# An antibody Fv against a Haladaptatus DUF7344 protein

The binder covers a mostly helical surface on a DUF7344 domain-containing protein from Haladaptatus, where aromatic and aliphatic side chains lie among charged ones. All structures and binding outcomes described here are model predictions, and none is an experimental finding.

Target sequence: MGNDSEDILYEILLDTSLDDDVYRALSSTPRRYTLYTLLEWDRISLDELADVLTGWLYASEYRMATAEDREQLLAELQRQHIRMLRKSGLVDYDPREELLVKPEFSPSVTRLLHWALKNEYGN

Starting Fv: VH: EVQLVQSGAEVKKPGSSVKVSCKASGYTYSLEVSHWVRQAPGQGLEWIGEILLYDSDAKYNQKFKDRATLTVDKSTSTAYMELSSLRSEDTAVYYCARILLSIFGKLHYVWGQGTLVTVSS VL: DIQMTQSPSSVSASVGDRVTITCKASQSIGNYLAWYQQKPGKSPKLLIYKASNLASGVPSRFSDSGSGTDFTLTISSLQPEDFATYFCQQDLIPPWTFGGGTKVEIK

Predicted structure:
Amino acid sequence: MGNDSEDILYEILLDTSLDDDVYRALSSTPRRYTLYTLLEWDRISLDELADVLTGWLYASEYRMATAEDREQLLAELQRQHIRMLRKSGLVDYDPREELLVKPEFSPSVTRLLHWALKNEYGN
Amino acid sequence: EVQLVQSGAEVKKPGSSVKVSCKASGYTYSLEVSHWVRQAPGQGLEWIGEILLYDSDAKYNQKFKDRATLTVDKSTSTAYMELSSLRSEDTAVYYCARILLSIFGKLHYVWGQGTLVTVSS
Amino acid sequence: DIQMTQSPSSVSASVGDRVTITCKASQSIGNYLAWYQQKPGKSPKLLIYKASNLASGVPSRFSDSGSGTDFTLTISSLQPEDFATYFCQQDLIPPWTFGGGTKVEIK
Repeated sequence: MGNDSEDILYEILLDTSLDDDVYRALSSTPRRYTLYTLLEWDRISLDELADVLTGWLYASEYRMATAEDREQLLAELQRQHIRMLRKSGLVDYDPREELLVKPEFSPSVTRLLHWALKNEYGN
Repeated sequence: EVQLVQSGAEVKKPGSSVKVSCKASGYTYSLEVSHWVRQAPGQGLEWIGEILLYDSDAKYNQKFKDRATLTVDKSTSTAYMELSSLRSEDTAVYYCARILLSIFGKLHYVWGQGTLVTVSS
Repeated sequence: DIQMTQSPSSVSASVGDRVTITCKASQSIGNYLAWYQQKPGKSPKLLIYKASNLASGVPSRFSDSGSGTDFTLTISSLQPEDFATYFCQQDLIPPWTFGGGTKVEIK
């Protein structure tokens, strides 16, 4: 028994059970946008990712990103987000090259990301 | 701007099959989902199914699952819908549609021009 | 499957009139509703998605109200280019289902 909104989401989003770690990875806007970026580019350096995410996340808030905003995001990526994404199996990370790489996604994961990106648009 | 161009009209006999193509021109994106919808003369719209271009994963309206096959050729950005065991009630205009998603762009819904399939003896 | 019931099936109207079209879902769809405009011989054109969001290039005279099961498309001041058939569509759960359509005709 779940709440009604959760049951509806499961019917749309799950052909199979997904690991709890996948849901935890998707609960954060920077982590979702990291995954969208990897779907388009397959790989990205951590430094480039910080640039891309800073531009994207702050464009929607009517303000210019500062160098401090970028540094804060980069620190959050290094401290928390990469670890959460690796634990979920959604990102491979090479710490020597500081390179994020997209693993092969299951159709269930790909459909979930498509739905999530569609829902980033609008209110 | 992305356009979807569908193959031309077809006249088919009952029991045969038809395969409709839908080619995207212009920029396309790996997160695209290609939908197929039909409209019988004077009727509303009916969803046949969808296919994820990234991995060719298809989902079908249960009504069509035994007769419809959706495929993609990712290299040419072309989606295909094949409907077998045709009957007169399959006479309709068949549309492809794509939802174009980009983290750097706007949400776009693009529809093909439609393909008339007429099933008669 | 979620059934979409649309009314009226047609309406005769003049330029400048306010036109309302209703759409009812057989179960709650939250705000996952889209509206389309279709002219004869043409493919559908998206007007509104996610119940309240105007698609790019759609004039502000088009609006939606409602949520859950009952939705209303309003054209606040009908223009000559608005004579067409309008469809609602639920976008919550496959199969994606459409209303039967409402034809807006010139009086």

Binder residues are labelled VH or VL and numbered sequentially along each chain, without an antibody numbering scheme. Each mutant is compared with the reference, the best design so far.

## CDR-H3 and its neighbour CDR-H1

VH p.Ser102Tyr/p.Phe104Leu ranks lower than the starting Fv, which remains the reference. The edits add a ring at one CDR-H3 position and remove one nearby. Neither design has a reliable placement on the target, so contacts cannot explain the result.

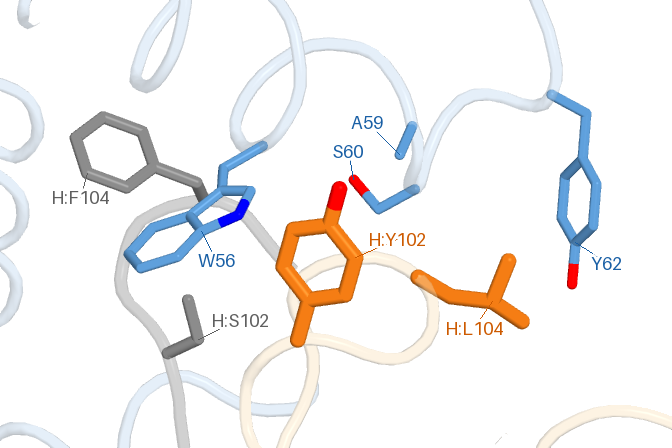
VH p.Ser102Tyr/p.Phe104Leu is shown with the old binder overlaid on the new pose, old side chains gray, new ones orange, and target Trp56, Ala59, Ser60 and Tyr62 blue. Dashes in these pictures mark polar contacts in a single prediction; only those that persist from model to model count as bonds in the text.

Between those positions, VH p.Ile103Tyr also ranks lower and is dropped. A larger aromatic side chain replaces a branched one, but the pose is still too uncertain to interpret.

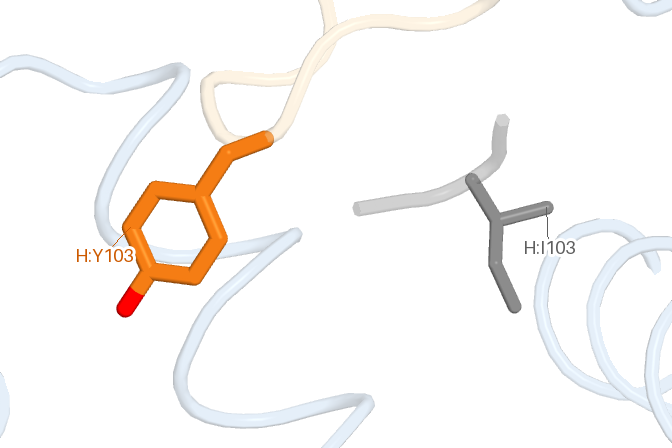
VH p.Ile103Tyr is shown with the old binder overlaid on the new pose and no target residue near enough to draw.

The mutant VH p.Ser30Ala/p.Lys106Pro ranks higher and becomes the reference. A credible pose now emerges, in which VH Ala30 grazes target Leu39 and VH Pro106 just reaches target Tyr121. Such light contacts explain little. Proline may shape CDR-H3, but the two edits' effects cannot be separated.

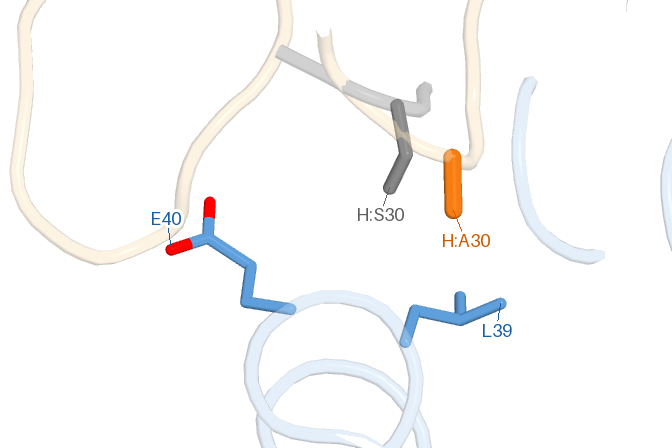
VH p.Ser30Ala is shown beside target Leu39 and Glu40.

With VH p.Ile103Pro, the design ranks higher again, and the edit is kept. Isoleucine lies against target Tyr36, Thr37 and Trp56, with a backbone hydrogen bond to the tryptophan; proline rests on target Tyr33 and Tyr36. In CDR-H1, VH Tyr27 and Tyr29 gain hydrogen bonds to target Glu40 and the target Tyr36 backbone, respectively, while VH Ser102 loses its bond to that glutamate. A compact, rigid ring plausibly suits this aromatic patch better than isoleucine or the bulkier tyrosine.

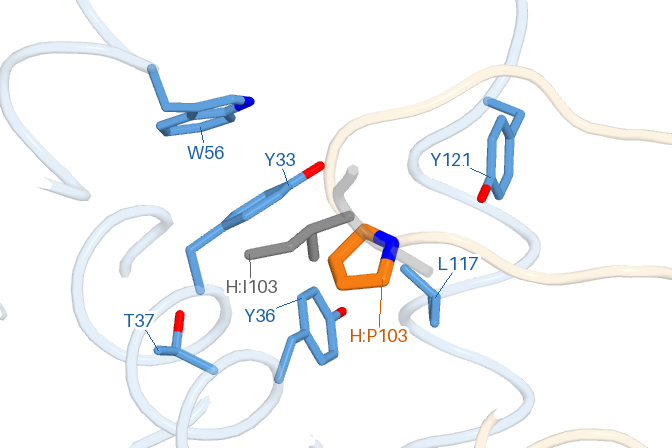
VH p.Ile103Pro is shown among target Tyr33, Tyr36, Thr37 and Trp56.

## Around target Arg111, Lys118 and Tyr121

VH p.Tyr27Arg/p.Glu50Gln/p.Pro106Leu ranks far lower and is discarded. In the reference, VH Tyr27 hydrogen-bonds to target Glu40, VH Glu50 forms a salt bridge with target Arg111, and VH Pro106 may restrain its loop. The mutant can no longer be placed with confidence, and any of these edits could be responsible.

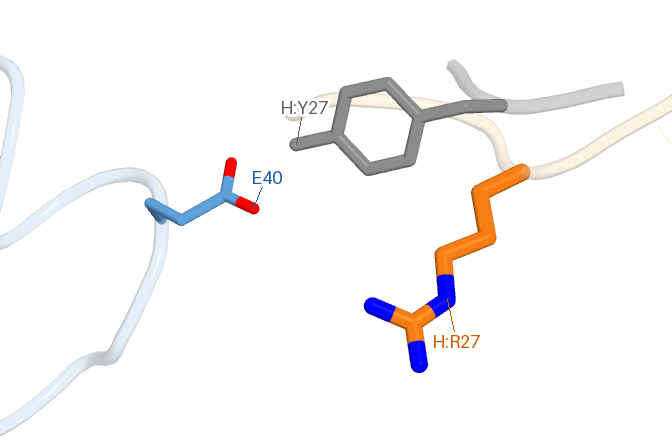
VH p.Tyr27Arg is shown near target Glu40, with the mutant overlaid on the earlier design's pose.

Combining VH p.Ile99Glu/p.His108Glu with VL p.Tyr32Trp gives a mutant that ranks higher, and all three edits carry forward. VH Glu99 keeps isoleucine's packing against target Lys118 and adds a salt bridge. VL Trp32 also reaches that lysine and still covers target Trp115 and Asn119, although tyrosine's hydrogen bond to the asparagine is gone. VH position 108 has no persistent contact before or after. Pairing the lysine's charge while covering its hydrocarbon stem is a plausible benefit, but no edit is isolated.

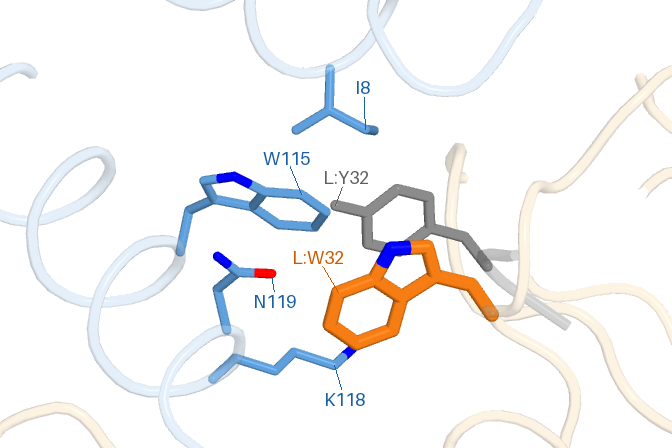
VL p.Tyr32Trp is shown with target Ile8, Trp115, Lys118 and Asn119.

The framework edit VL p.Tyr49Phe ranks about level with the reference and is not adopted. Tyrosine skims target Tyr121 and Gly122, whereas phenylalanine settles against target Tyr121. Neither the hydroxyl nor the closer packing appears decisive.

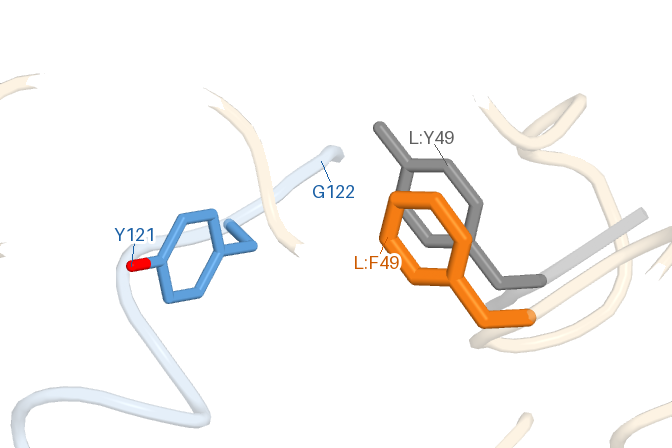
VL p.Tyr49Phe is shown next to target Tyr121 and Gly122.

## CDR-H1 between target Glu40 and His114

VH p.Val33Phe ranks lower, so valine stays. Valine sits against target His114, and phenylalanine keeps that contact while extending to target Arg111. The added contact does not explain the decline, though a rigid ring may crowd this spot.

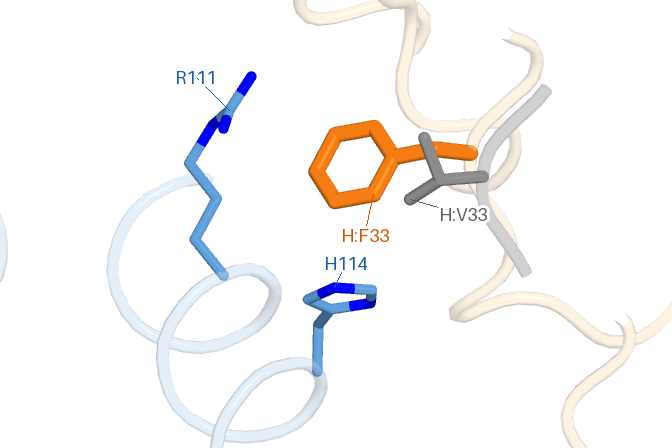
VH p.Val33Phe is shown with target Arg111 and His114.

For VH p.Tyr29Val/p.Val33Leu, the rank is essentially unchanged and the reference stands. VH Val29 only brushes target Glu40, giving up tyrosine's wider packing and its bond to the target Tyr36 backbone. VH Leu33 meets target His114 more loosely than valine does. New contacts may compensate, including a hydrogen bond from the VH Gly105 backbone to target Tyr121.

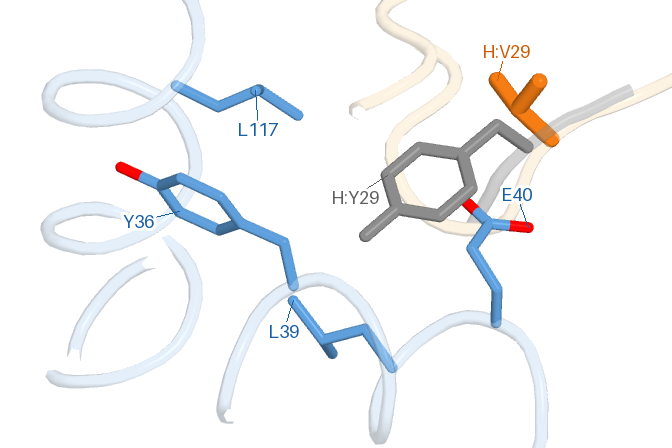
VH p.Tyr29Val is shown with target Tyr36, Leu39, Glu40 and Leu117.

## The target's aromatic patch and C-terminal end

VH p.Glu99Leu/p.Pro103Ile/p.Gly105Arg ranks lower and is set aside. VH Leu99 still touches target Lys118 but cannot pair with its charge. VH Ile103 retains proline's tyrosine partners, and the VH Arg105 backbone bonds to target Tyr121, which glycine scarcely reaches. The missing salt bridge may contribute, as may the loss of VH Leu31's backbone bond to target His114.

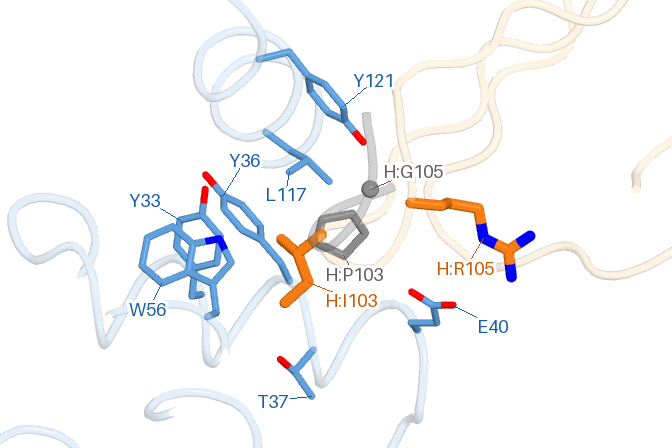
VH p.Pro103Ile/p.Gly105Arg is shown with target Tyr33, Tyr36, Trp56 and Tyr121.

In CDR-L2, VL p.Lys50Arg ranks about the same, and lysine is retained. Lysine hydrogen-bonds to the backbone of target Asn119 and Tyr121, while arginine makes only glancing contacts there. A new bond from the VH Gly105 backbone to target Tyr121 may offset the loss.

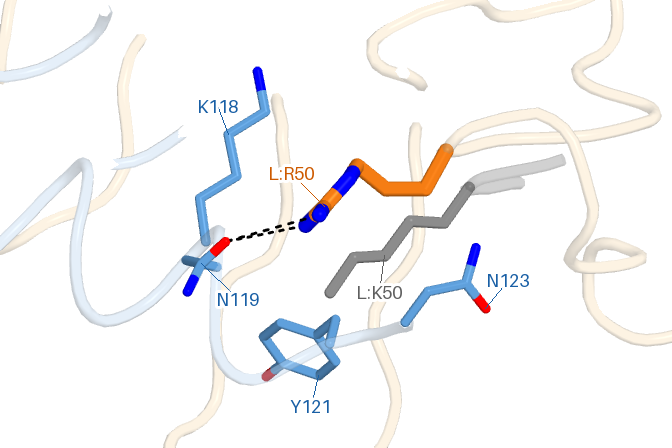
VL p.Lys50Arg is shown beside target Lys118, Asn119, Tyr121 and Asn123.

The mutant VH p.Ala58Pro/p.Glu99Ile/p.Pro103Ile ranks lower and is not kept. VH position 58 remains at the fringe of target Arg111. VH Ile99 trades the salt bridge with target Lys118 for packing against target His114, and VH Ile103 returns to target Tyr36, Thr37 and Trp56. Both mutants that remove VH Glu99 and Pro103 thus lose ground, which suggests the pair is useful without showing each residue's share.

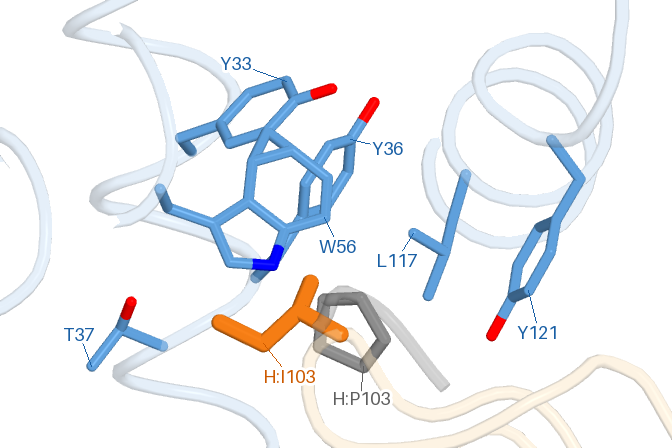
VH p.Pro103Ile is shown among target Tyr33, Tyr36, Thr37 and Trp56.

## Target Leu39, Arg111 and the interface rim

With VH p.Leu31Gln/p.Lys59His, the design ranks far lower, and the reference holds. VH Leu31 nestles among target Leu39, Leu113, His114 and Leu117, with a backbone bond to the histidine; glutamine keeps only target Leu39. VH His59 still lies against target Arg111 and removes a close pairing of like charges. Putting a polar amide in a largely hydrophobic site is the likelier cost, although neither edit is tested alone.

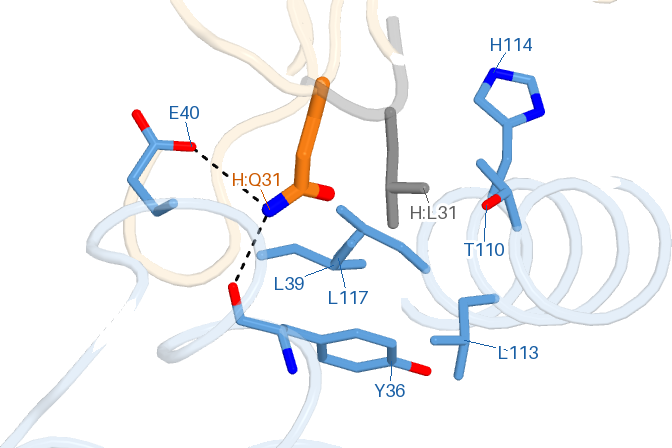
VH p.Leu31Gln is shown with target Leu39, Leu113, His114 and Leu117.

VH p.Ala30Tyr/p.Leu107Ile ranks lower and is dropped. Despite its size, VH Tyr30 only grazes target Leu39, as alanine does, and VH Ile107 keeps leucine's contact with target Tyr121. Elsewhere, VL Leu92 leaves target Ile8 and VL Lys50 gains a bond to target Asn119. These contacts offer no clear explanation.

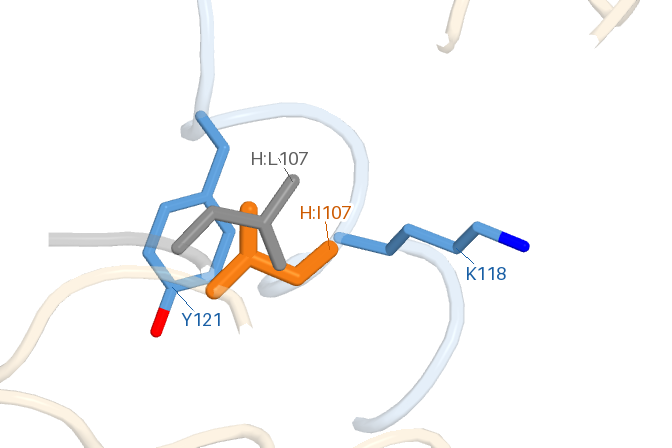
VH p.Leu107Ile is shown near target Lys118 and Tyr121.

The CDR-L3 edit VL p.Ile93Tyr leaves the rank about where it is and is not carried forward. Isoleucine leans on target Ile8, while tyrosine finds no lasting partner, so this peripheral contact seems dispensable.

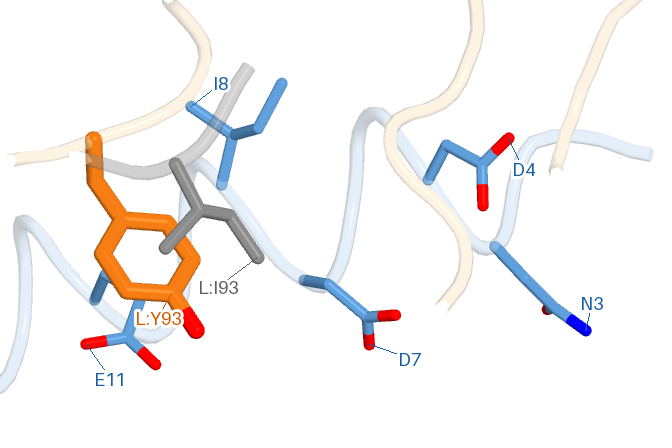
VL p.Ile93Tyr is shown with target Asn3, Asp4, Asp7, Ile8 and Glu11.

In CDR-H2, VH p.Leu52Phe/p.Tyr54Asp ranks higher and becomes the reference. VH Phe52 keeps leucine's contacts with target Thr110 and Arg111 and adds target His114. VH Asp54 gives up tyrosine's packing and its hydrogen bond to target Lys102, staying only loosely near that lysine. VH Ser102 and Tyr109 gain hydrogen bonds to target Glu40 and Lys118, respectively, while VH Tyr27 and Leu31 lose theirs. Broader aromatic packing, a negative charge near a lysine, or the surrounding rearrangement could each contribute.

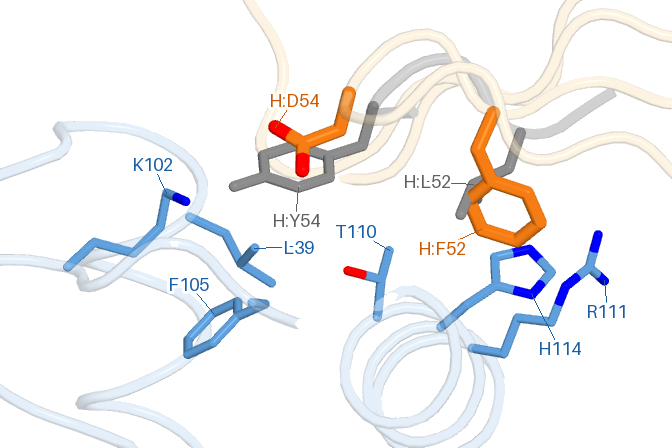
VH p.Leu52Phe/p.Tyr54Asp is shown with target Leu39, Lys102, Thr110, Arg111 and His114.

## The whole interface

This last reference is the best design overall, ranking far higher than the start and having a confidently predicted interface. It carries VH p.Ser30Ala/p.Leu52Phe/p.Tyr54Asp/p.Ile99Glu/p.Ile103Pro/p.Lys106Pro/p.His108Glu and VL p.Tyr32Trp.

Final Fv: VH: EVQLVQSGAEVKKPGSSVKVSCKASGYTYALEVSHWVRQAPGQGLEWIGEIFLDDSDAKYNQKFKDRATLTVDKSTSTAYMELSSLRSEDTAVYYCARELLSPFGPLEYVWGQGTLVTVSS VL: DIQMTQSPSSVSASVGDRVTITCKASQSIGNWLAWYQQKPGKSPKLLIYKASNLASGVPSRFSDSGSGTDFTLTISSLQPEDFATYFCQQDLIPPWTFGGGTKVEIK

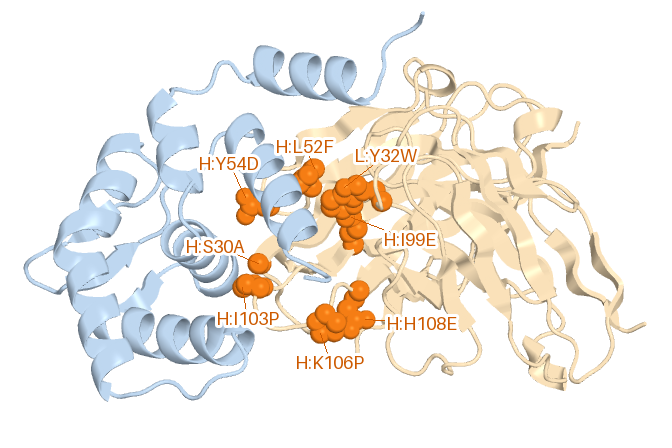
The final complex is shown with the target pale blue, the binder pale orange, and side chains that differ from the start as orange spheres.

The predictions favor acidic partners for the target's basic residues: VH Glu50 and Asp57 for target Arg111, and VH Glu99 and VL Asp91 for target Lys118. Aromatic rings at VH 52 and VL 32 flank these salt bridges, though both enter alongside other edits.

They also favor nonpolar side chains of fitting size. These include leucine at VH 31 against target Leu39 and His114, compact valine at VH 33, and proline at VH 103 against target Tyr33 and Tyr36, the one gain traced to a single edit. VH Leu101, Phe104 and Leu107 extend this cover to target Trp56, Leu117 and Tyr121.

VL positions 49, 50 and 93 tolerate the substitutions tried. The predictions argue against aromatic bulk at VH 33 and, with less structural support, at VH 103. Combined mutants also caution against making VH 31 polar or removing the negative charge at VH 50 or 99.